The target is the ribonuclease P protein component from unclassified Betaproteobacteria.

Target sequence: MLGPPRLGILISRKHAARASERNSIKRCIREAFRLEQEGLGALDVLVRPAYGCKPGAAMIVRLRRLFAKLAR

Starting minibinder: SEDDDDYDYDSDAVDILKRFLKSVKKYLKTSSLSSSKKKAITSLVKPLEKALKKGDLEGAMDYTYIIQAILYDGGDGDLKIVINRNQ

Predicted complex (target, then binder):
């Protein structure tokens, strides 16, 4: 059965106390995944950000780099 | 996104962890991993399975990350990314 790559995100108040910041982090992860997903194939990817990660362009660039490495 | 959803996970997160566990069990039976690696990973299978049954997804992620570090010799120190590769 053909399947697209899957993305899961584990994030908590320990990563960011405010829900708006947690949502921003999730958006960055989803955006990076969307941009790289065609190259990933049928991979399962589960991301748990490190404590202190900040949402933004640098995070997207780093995530895209990591996802691209998974692609082969 | 409410306080009850602070450990934000979706059905894909749980499914990914369950598929990883299944893949690990299969790999242990069929792989040429060293005896010490097989023993170390096997000792983590029950705690991982128990964490998943309890809905302890942070614990499950921690065990999964350790298993993956044994298999792939590392990860990204700034971000924990678990990769369950197989189709």
């Amino acid at each position: 059965m053909l399947g697209p790559p899957r993305l899961g995100i584990l994030i908590s108040r320990k990563h960011a106390a405010r829900a708006s910041e947690r949502n921003s982090i999730k958006r960055c992860i989803r955006e990076a995944f969307r941009l790289e997903q065609e190259g990933l194939g049928a991979l399962d990817v589960l991301v748990r950000p490190a404590y202190g990660c900040k949402p933004g362009a640098a995070m997207i660039v780093r995530l895209r780099r990591l996802f691209a490495k998974l692609a082969r | 996104s409410e306080d009850d959803d602070d450990y934000d996970y979706d059905s894909d997160a749980v499914d990914i962890l369950k598929r990883f566990l299944k893949s690990v069990k299969k790999y242990l039976k069929t792989s040429s991993l060293s005896s010490s690696k097989k023993k170390a990973i096997t000792s983590l299978v029950k705690p991982l399975e128990k964490a998943l049954k309890k809905g302890d997804l942070e614990g499950a992620m921690d065990y999964t990350y350790i298993i993956q570090a044994i298999l792939y010799d590392g990860g990204d120190g700034d971000l924990k990314i678990v990769i369950n590769r197989n189709q």

Every structure and every effect on binding described here is a computational prediction, not a measurement.

What does E58Q do in the binder's third helix? It is predicted to be neutral, so the starting design remains the template. Glu58 forms a salt bridge with target Arg48, whereas Gln58 hydrogen-bonds to that arginine and rests against target Leu10. A charge therefore seems dispensable here.

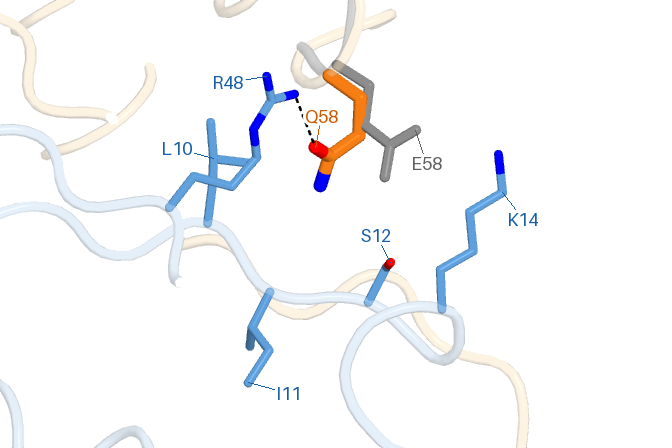
E58Q near target Leu10 and Arg48, with the old side chain in gray, the new one in orange and target residues in blue. Dashes in these pictures mark polar contacts in a single prediction; the discussion ignores those that don't recur across predictions.

Does the neighboring substitution L57M make a difference? The mutant ranks level with the template and is not kept. Methionine lies against target Leu10 just as leucine does, suggesting that either aliphatic side chain can cover this spot.

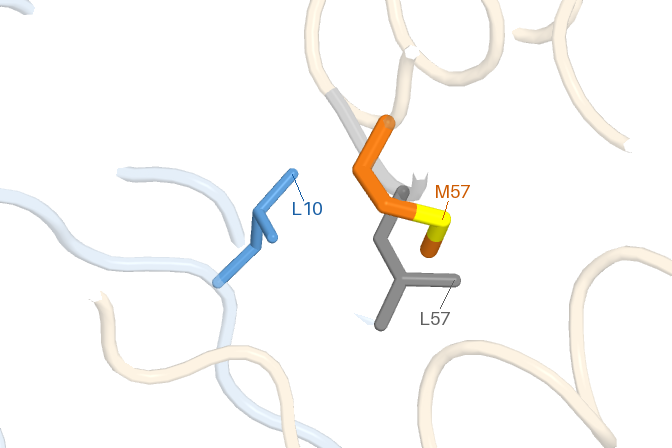
L57M beside target Leu10.

How does E58G/D76N/K80R fare? This set is also predicted to be neutral. Gly58 gives up the salt bridge to target Arg48, and loop position 76 loses a marginal contact with target Leu66. Arg80, however, reaches target Leu43 and Leu70 and hydrogen-bonds to the latter's backbone, so gains and losses may cancel.

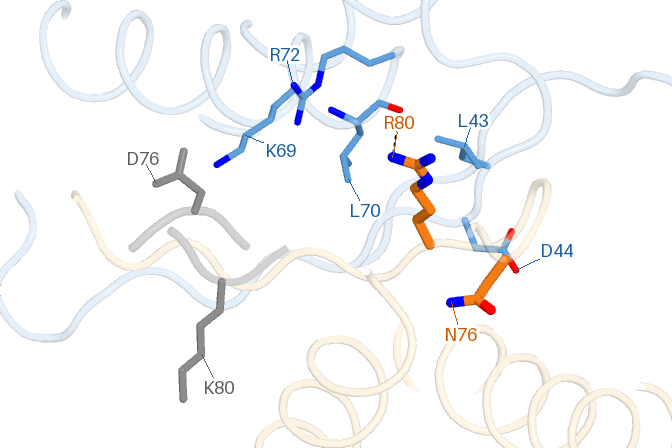
K80R and D76N near target Leu43 and Leu70, with the old binder laid onto the new pose.

What follows from D12N/I83Q/N86Q? The mutant ranks higher and becomes the template. In the first helix, Asn12 hydrogen-bonds to the backbone of target Leu7. In the second strand, Gln83 settles against target Leu43 and Leu70, where isoleucine only grazed Asp44. Position 86, previously without a steady partner, now bonds to target Asp44 and the backbone of Gly3, Pro4 and Ala42. Amides both donate and accept hydrogen bonds, which plausibly suits this exposed backbone and outweighs the lost salt bridge from binder Arg19 to target Asp44.

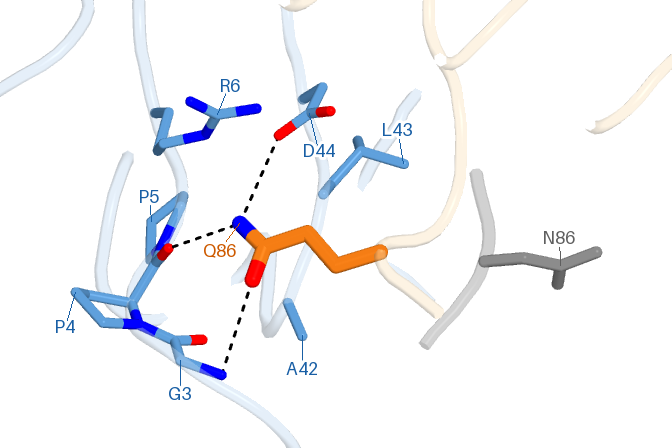
N86Q among target Gly3, Pro4, Ala42 and Asp44, with the old binder laid onto the new pose.

What about L79G/I81R/N84D, in and around the second strand? It is predicted to be deleterious. In the template, Leu79 and Ile81 cover target Leu66, Ile81 also meets target Phe67, and Asn84 pairs with the backbone of target Asp44. The mutant cannot be placed reliably, but glycine and arginine are probably poor partners for that hydrophobic patch.

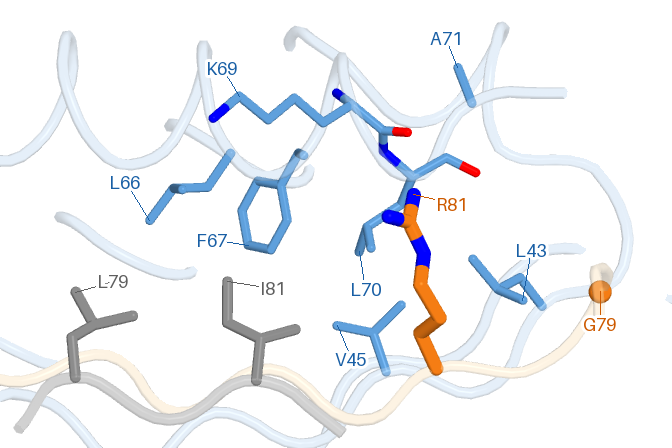
I81R and L79G near target Leu66 and Phe67, with the mutant laid onto the earlier design's pose.

Where does Y7V/E58N/D78G land? It ranks higher, and all three substitutions are carried forward. Val7, in the first strand, keeps tyrosine's contact with target Leu10 but not Ser12. Asn58 trades a salt bridge to target Arg48 and a bond to Tyr51 for hydrogen bonds to Arg48. Gly78 forms a backbone hydrogen bond with target Ala50, which aspartate merely leaned on, perhaps because glycine lets the loop bend more freely.

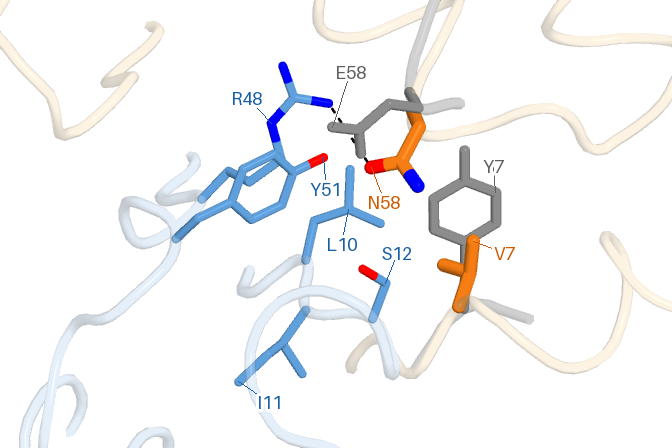
E58N and Y7V with target Leu10, Ser12, Arg48 and Tyr51.

What does N84V do on its own? The mutant ranks lower. Valine preserves the backbone pairing with target Asp44, so the local contacts offer no explanation. The cost may arise elsewhere, as binder Leu79 and Gln83 lose hold of target Leu63 and Leu70, respectively.

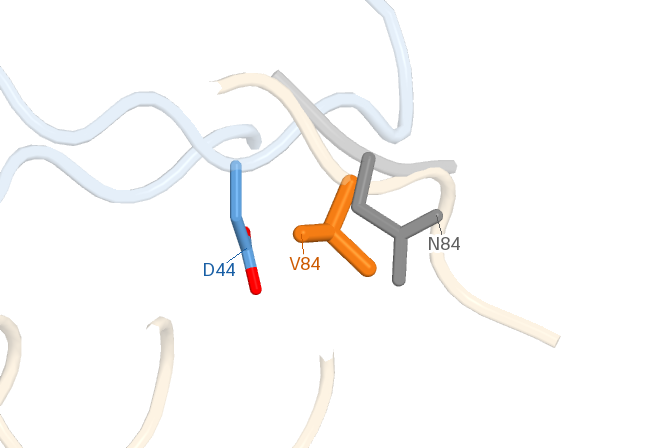
N84V beside target Asp44.

How does the template respond to N12Y/L57Q/K80L? The combination is predicted to be strongly deleterious. It replaces Asn12, which bonds to the backbone of target Leu7, Leu57, which covers target Leu10, and Lys80, which lies along target Arg48 and pairs with its backbone. No trustworthy arrangement of the complex emerges, so added bulk at 12 and polarity at 57 are only suspects.

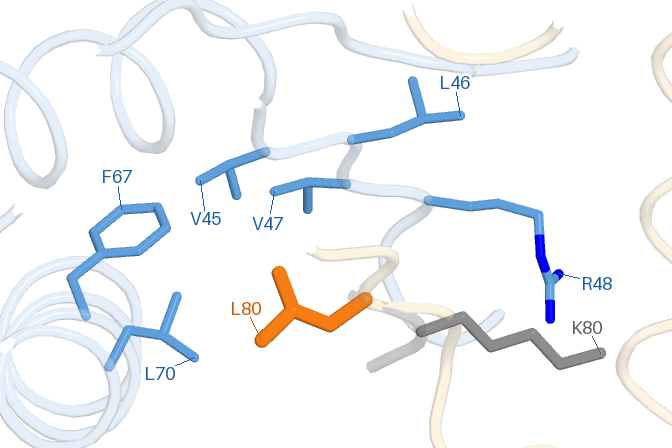
K80L near target Leu46, Val47 and Arg48.

What happens with V7I/I16V/L57F, which exchanges hydrophobic residues for others? It ranks far lower. Ile7 still meets target Leu10, and Val16 in the first helix shifts from target Leu7 and Asp44 to Asp44, Val45 and Leu46. Phe57 only brushes Leu10. Since methionine was tolerated at 57, a rigid ring may fit poorly there, though its effect is not isolated.

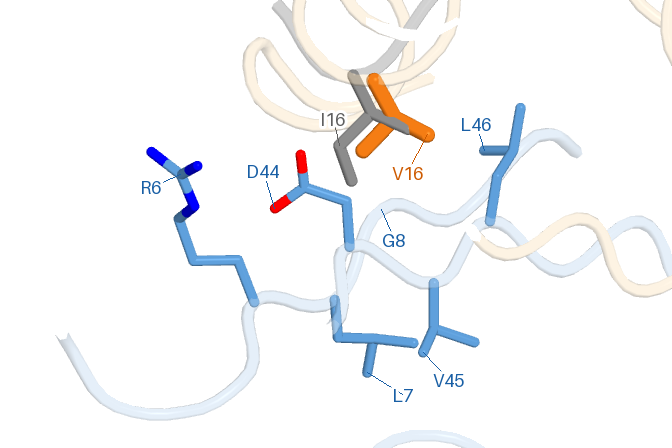
I16V among target Leu7, Asp44, Val45 and Leu46.

What is the effect of R19E/Q83N? The pair is predicted to be strongly deleterious. Arg19 bridges to target Asp44 while sitting near the like-charged Arg6, and Glu19 reverses both relationships. The shorter Asn83 leaves target Leu70 and pairs with the backbone of Asp44, while binder Asn84 and Gln86 lose their backbone bonds to target Asp44 and Ala42. This suggests that the strand slips out of register.

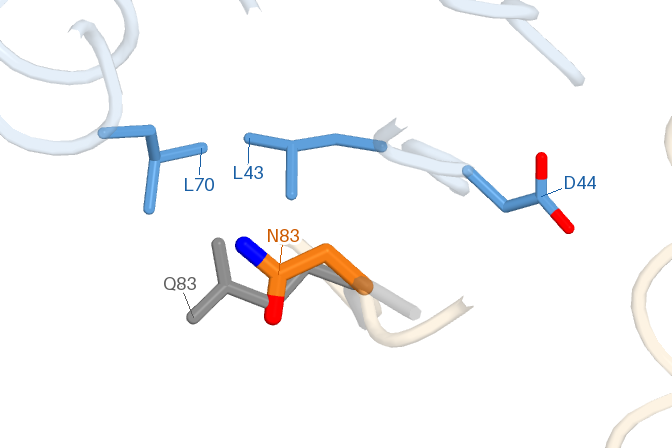
Q83N with target Leu43, Asp44 and Leu70.

Does D8E/Y9V/L79I move the ranking? It comes out about even, and the template stays. Glu8 adds a salt bridge with target Arg22 to the existing one with Lys26, and Ile79 keeps most of leucine's contacts. Possibly offsetting the gain, Val9 loses target Leu10, and binder Asp10 loses its backbone pairing with target Ile9.

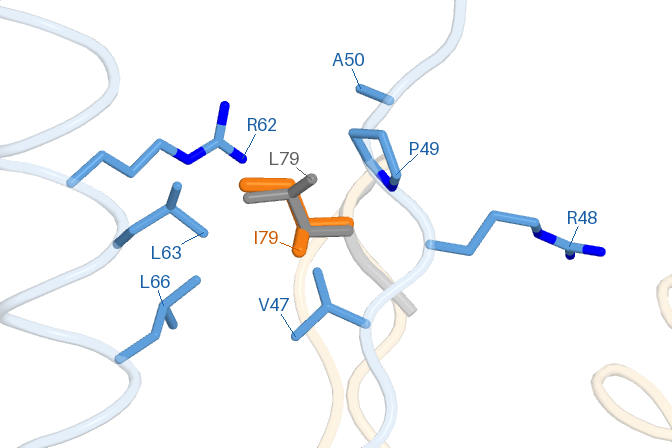
L79I near target Pro49, Arg62, Leu63 and Leu66.

What does D62T bring to the third helix? On this template it is predicted to be deleterious. The salt bridge from Asp62 to target Arg48 becomes a hydrogen bond from uncharged threonine, apparently a poor trade in these surroundings.

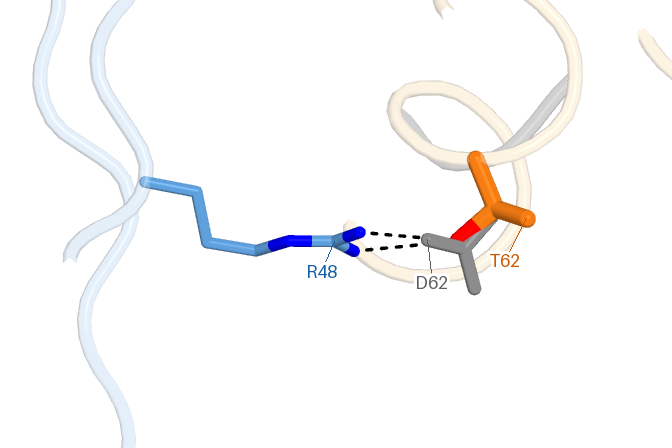
D62T beside target Arg48.

How does Y9I/D10S/N58A compare? It ranks far lower. Ile9 scarcely reaches target Leu10, which tyrosine covered. Ser10 keeps the backbone bond to target Ile9 but no longer nestles against it or Gly8, and Ala58 retains only the backbone hydrogen bond to target Arg48. Glycine at 58 was tolerated in an earlier combination, so the losses at binder positions 9 and 10 may matter more.

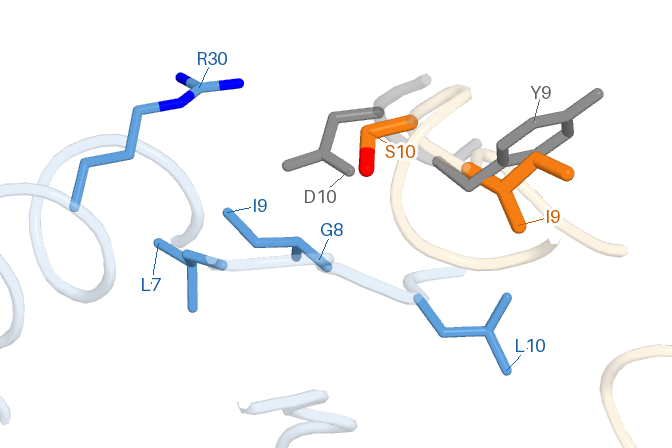
D10S and Y9I along target Gly8, Ile9 and Leu10.

And what of D8E/M61F/Q87E? It is predicted to be beneficial and becomes the template. The longer Glu8 keeps its backbone bond to target Ile11 and bridges to Arg22 as well as Lys26. Phe61 puts a broad ring against the same target residues that methionine touched, Leu10, Leu46 and Arg48, while the terminal Glu87 has no lasting contact. D8E also appeared in a neutral mutant, so the extra salt bridge cannot simply take the credit.

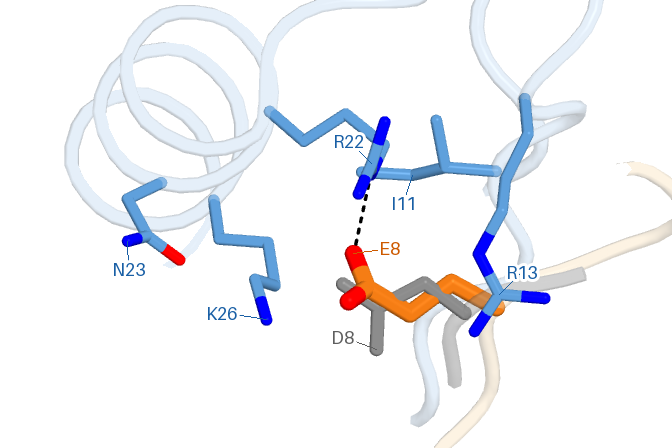
D8E with target Ile11, Arg22 and Lys26.

Does removing a loop charge with D10N matter? The prediction is neutral, and Asp10 stays. Asparagine keeps the contacts with target Gly8 and Ile9 and adds hydrogen bonds to the backbone of Leu7 and Ile9. Extra hydrogen bonds need not raise a design's rank.

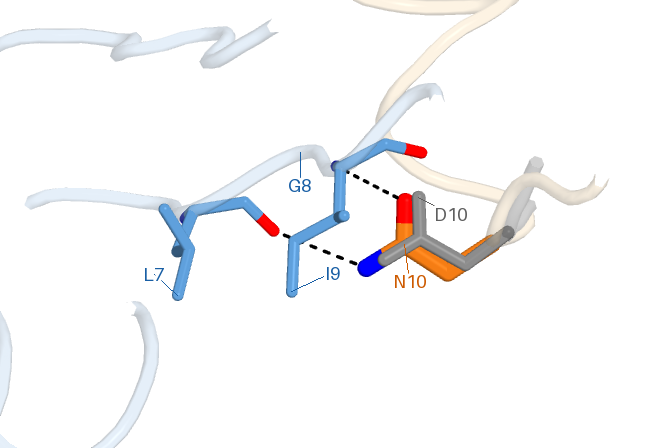
D10N beside target Leu7, Gly8 and Ile9.

What results from K80S/N84V? The mutant ranks higher, and both substitutions are kept. In the current template, Lys80 only grazes target Leu46 and Asn84 has no stable partner. Ser80 and Val84 pair with the backbone of target Arg48 and Asp44, plausibly securing both ends of the strand. N84V alone ranked lower earlier, so the gain may come from Ser80 or from the changed surroundings.

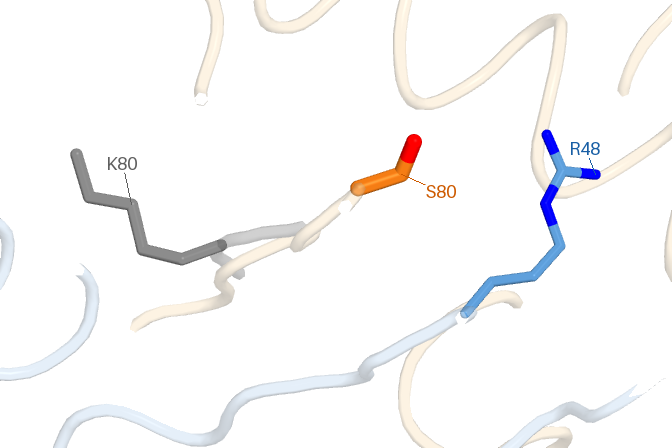
K80S beside target Arg48, with the old binder laid onto the new pose.

How does D62T behave on this template? Here it is predicted to be beneficial, and it is carried forward. As before, a hydrogen bond replaces the salt bridge to target Arg48, so that contact does not explain the reversal. Binder Val82 gains contact with target Leu46, and the arrival of Phe61 and Ser80 around Arg48 may have changed what suits position 62.

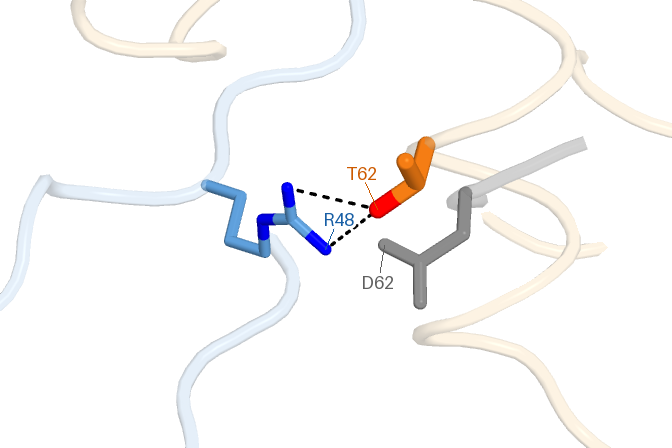
D62T and target Arg48.

Where does I16M/R19Y/Q83E leave the design? It ranks far lower. Met16 spreads further, onto target Arg6, Leu7 and Gly8, but binder Asp10, Asn12 and Ala13 each lose a contact, which hints at crowding. Tyr19 forfeits the salt bridge to target Asp44. Glu83 keeps glutamine's contacts but sets a charge against the nonpolar target Leu43 and Leu70.

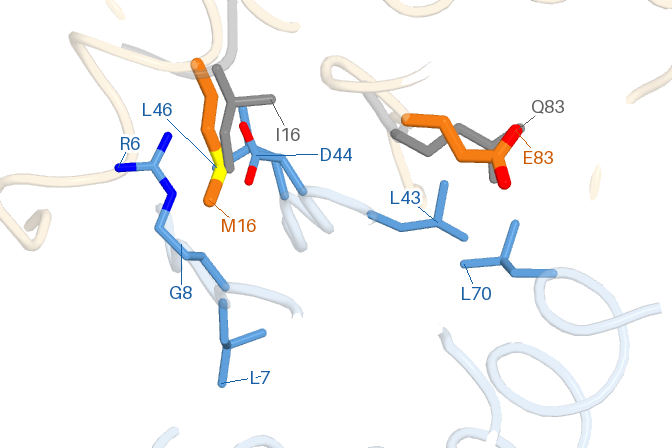
I16M and Q83E near target Arg6, Leu7, Leu43, Asp44 and Leu70.

What does E8V/A13T/Q83K do? It is predicted to be strongly deleterious. Val8 retains the backbone bond to target Ile11 but loses the salt bridges to Arg13, Arg22 and Lys26, a likely cost. Thr13 stays on target Leu46 and bonds to the backbone of Ile9, while binder Asp10 loses its own bond there. Lys83 holds target Leu70 but releases Leu43.

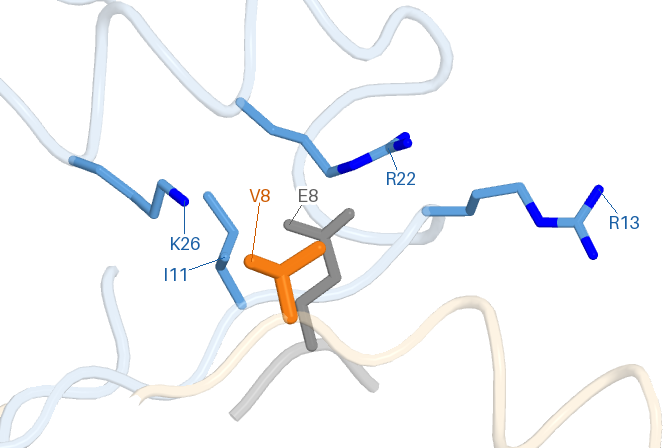
E8V with target Ile11, Arg13, Arg22 and Lys26.

The best design overall carries Y7V/D8E/D12N/E58N/M61F/D62T/D78G/K80S/I83Q/N84V/N86Q/Q87E. It ranks far higher than the starting design, and its interface is predicted with confidence.

Final sequence: SEDDDDVEYDSNAVDILKRFLKSVKKYLKTSSLSSSKKKAITSLVKPLEKALKKGDLNGAFTYTYIIQAILYDGGDGGLSIVQVRQE

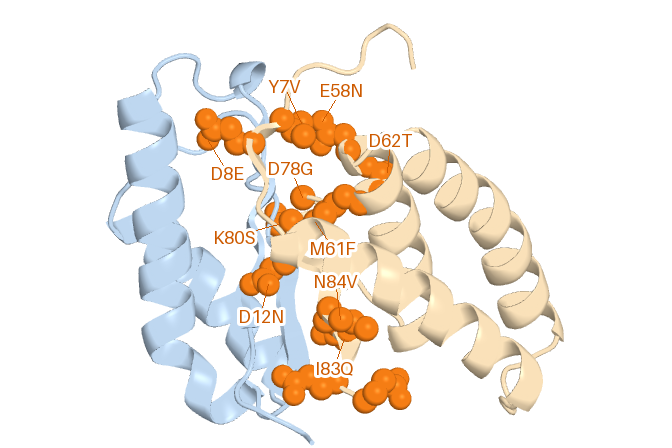
The whole final complex, with the target in pale blue, the binder in pale orange and side chains that differ from the start as orange spheres.

For this target, the predictions favor a binder that pairs with exposed backbone along two stretches. Binder positions 6 and 8 pair with target Arg13 and Ile11, while 80, 82, 84 and 86 follow target Arg48, Leu46, Asp44 and Ala42. Acidic side chains at binder 6 and 8 suit the basic patch of target Arg13, Arg22 and Lys26, and amides at 12 and 86 reach further backbone groups.

Hydrophobic residues are favored at binder 7 and 57 for target Leu10, at 13, 16, 17, 61 and 82 around target Leu46, and at 81 against target Leu66 and Phe67. Target Arg48 can be met by uncharged polar residues at 58 and 62, although threonine at 62 helps only in the later setting.

The predictions argue against stripping the acid from binder position 8, replacing Arg19 or Gln83, putting a polar or aromatic residue at 57, or charging 81. Each of those warnings comes from a combination of substitutions, so none is established individually, and any substitution is worth evaluating again once its neighbors change.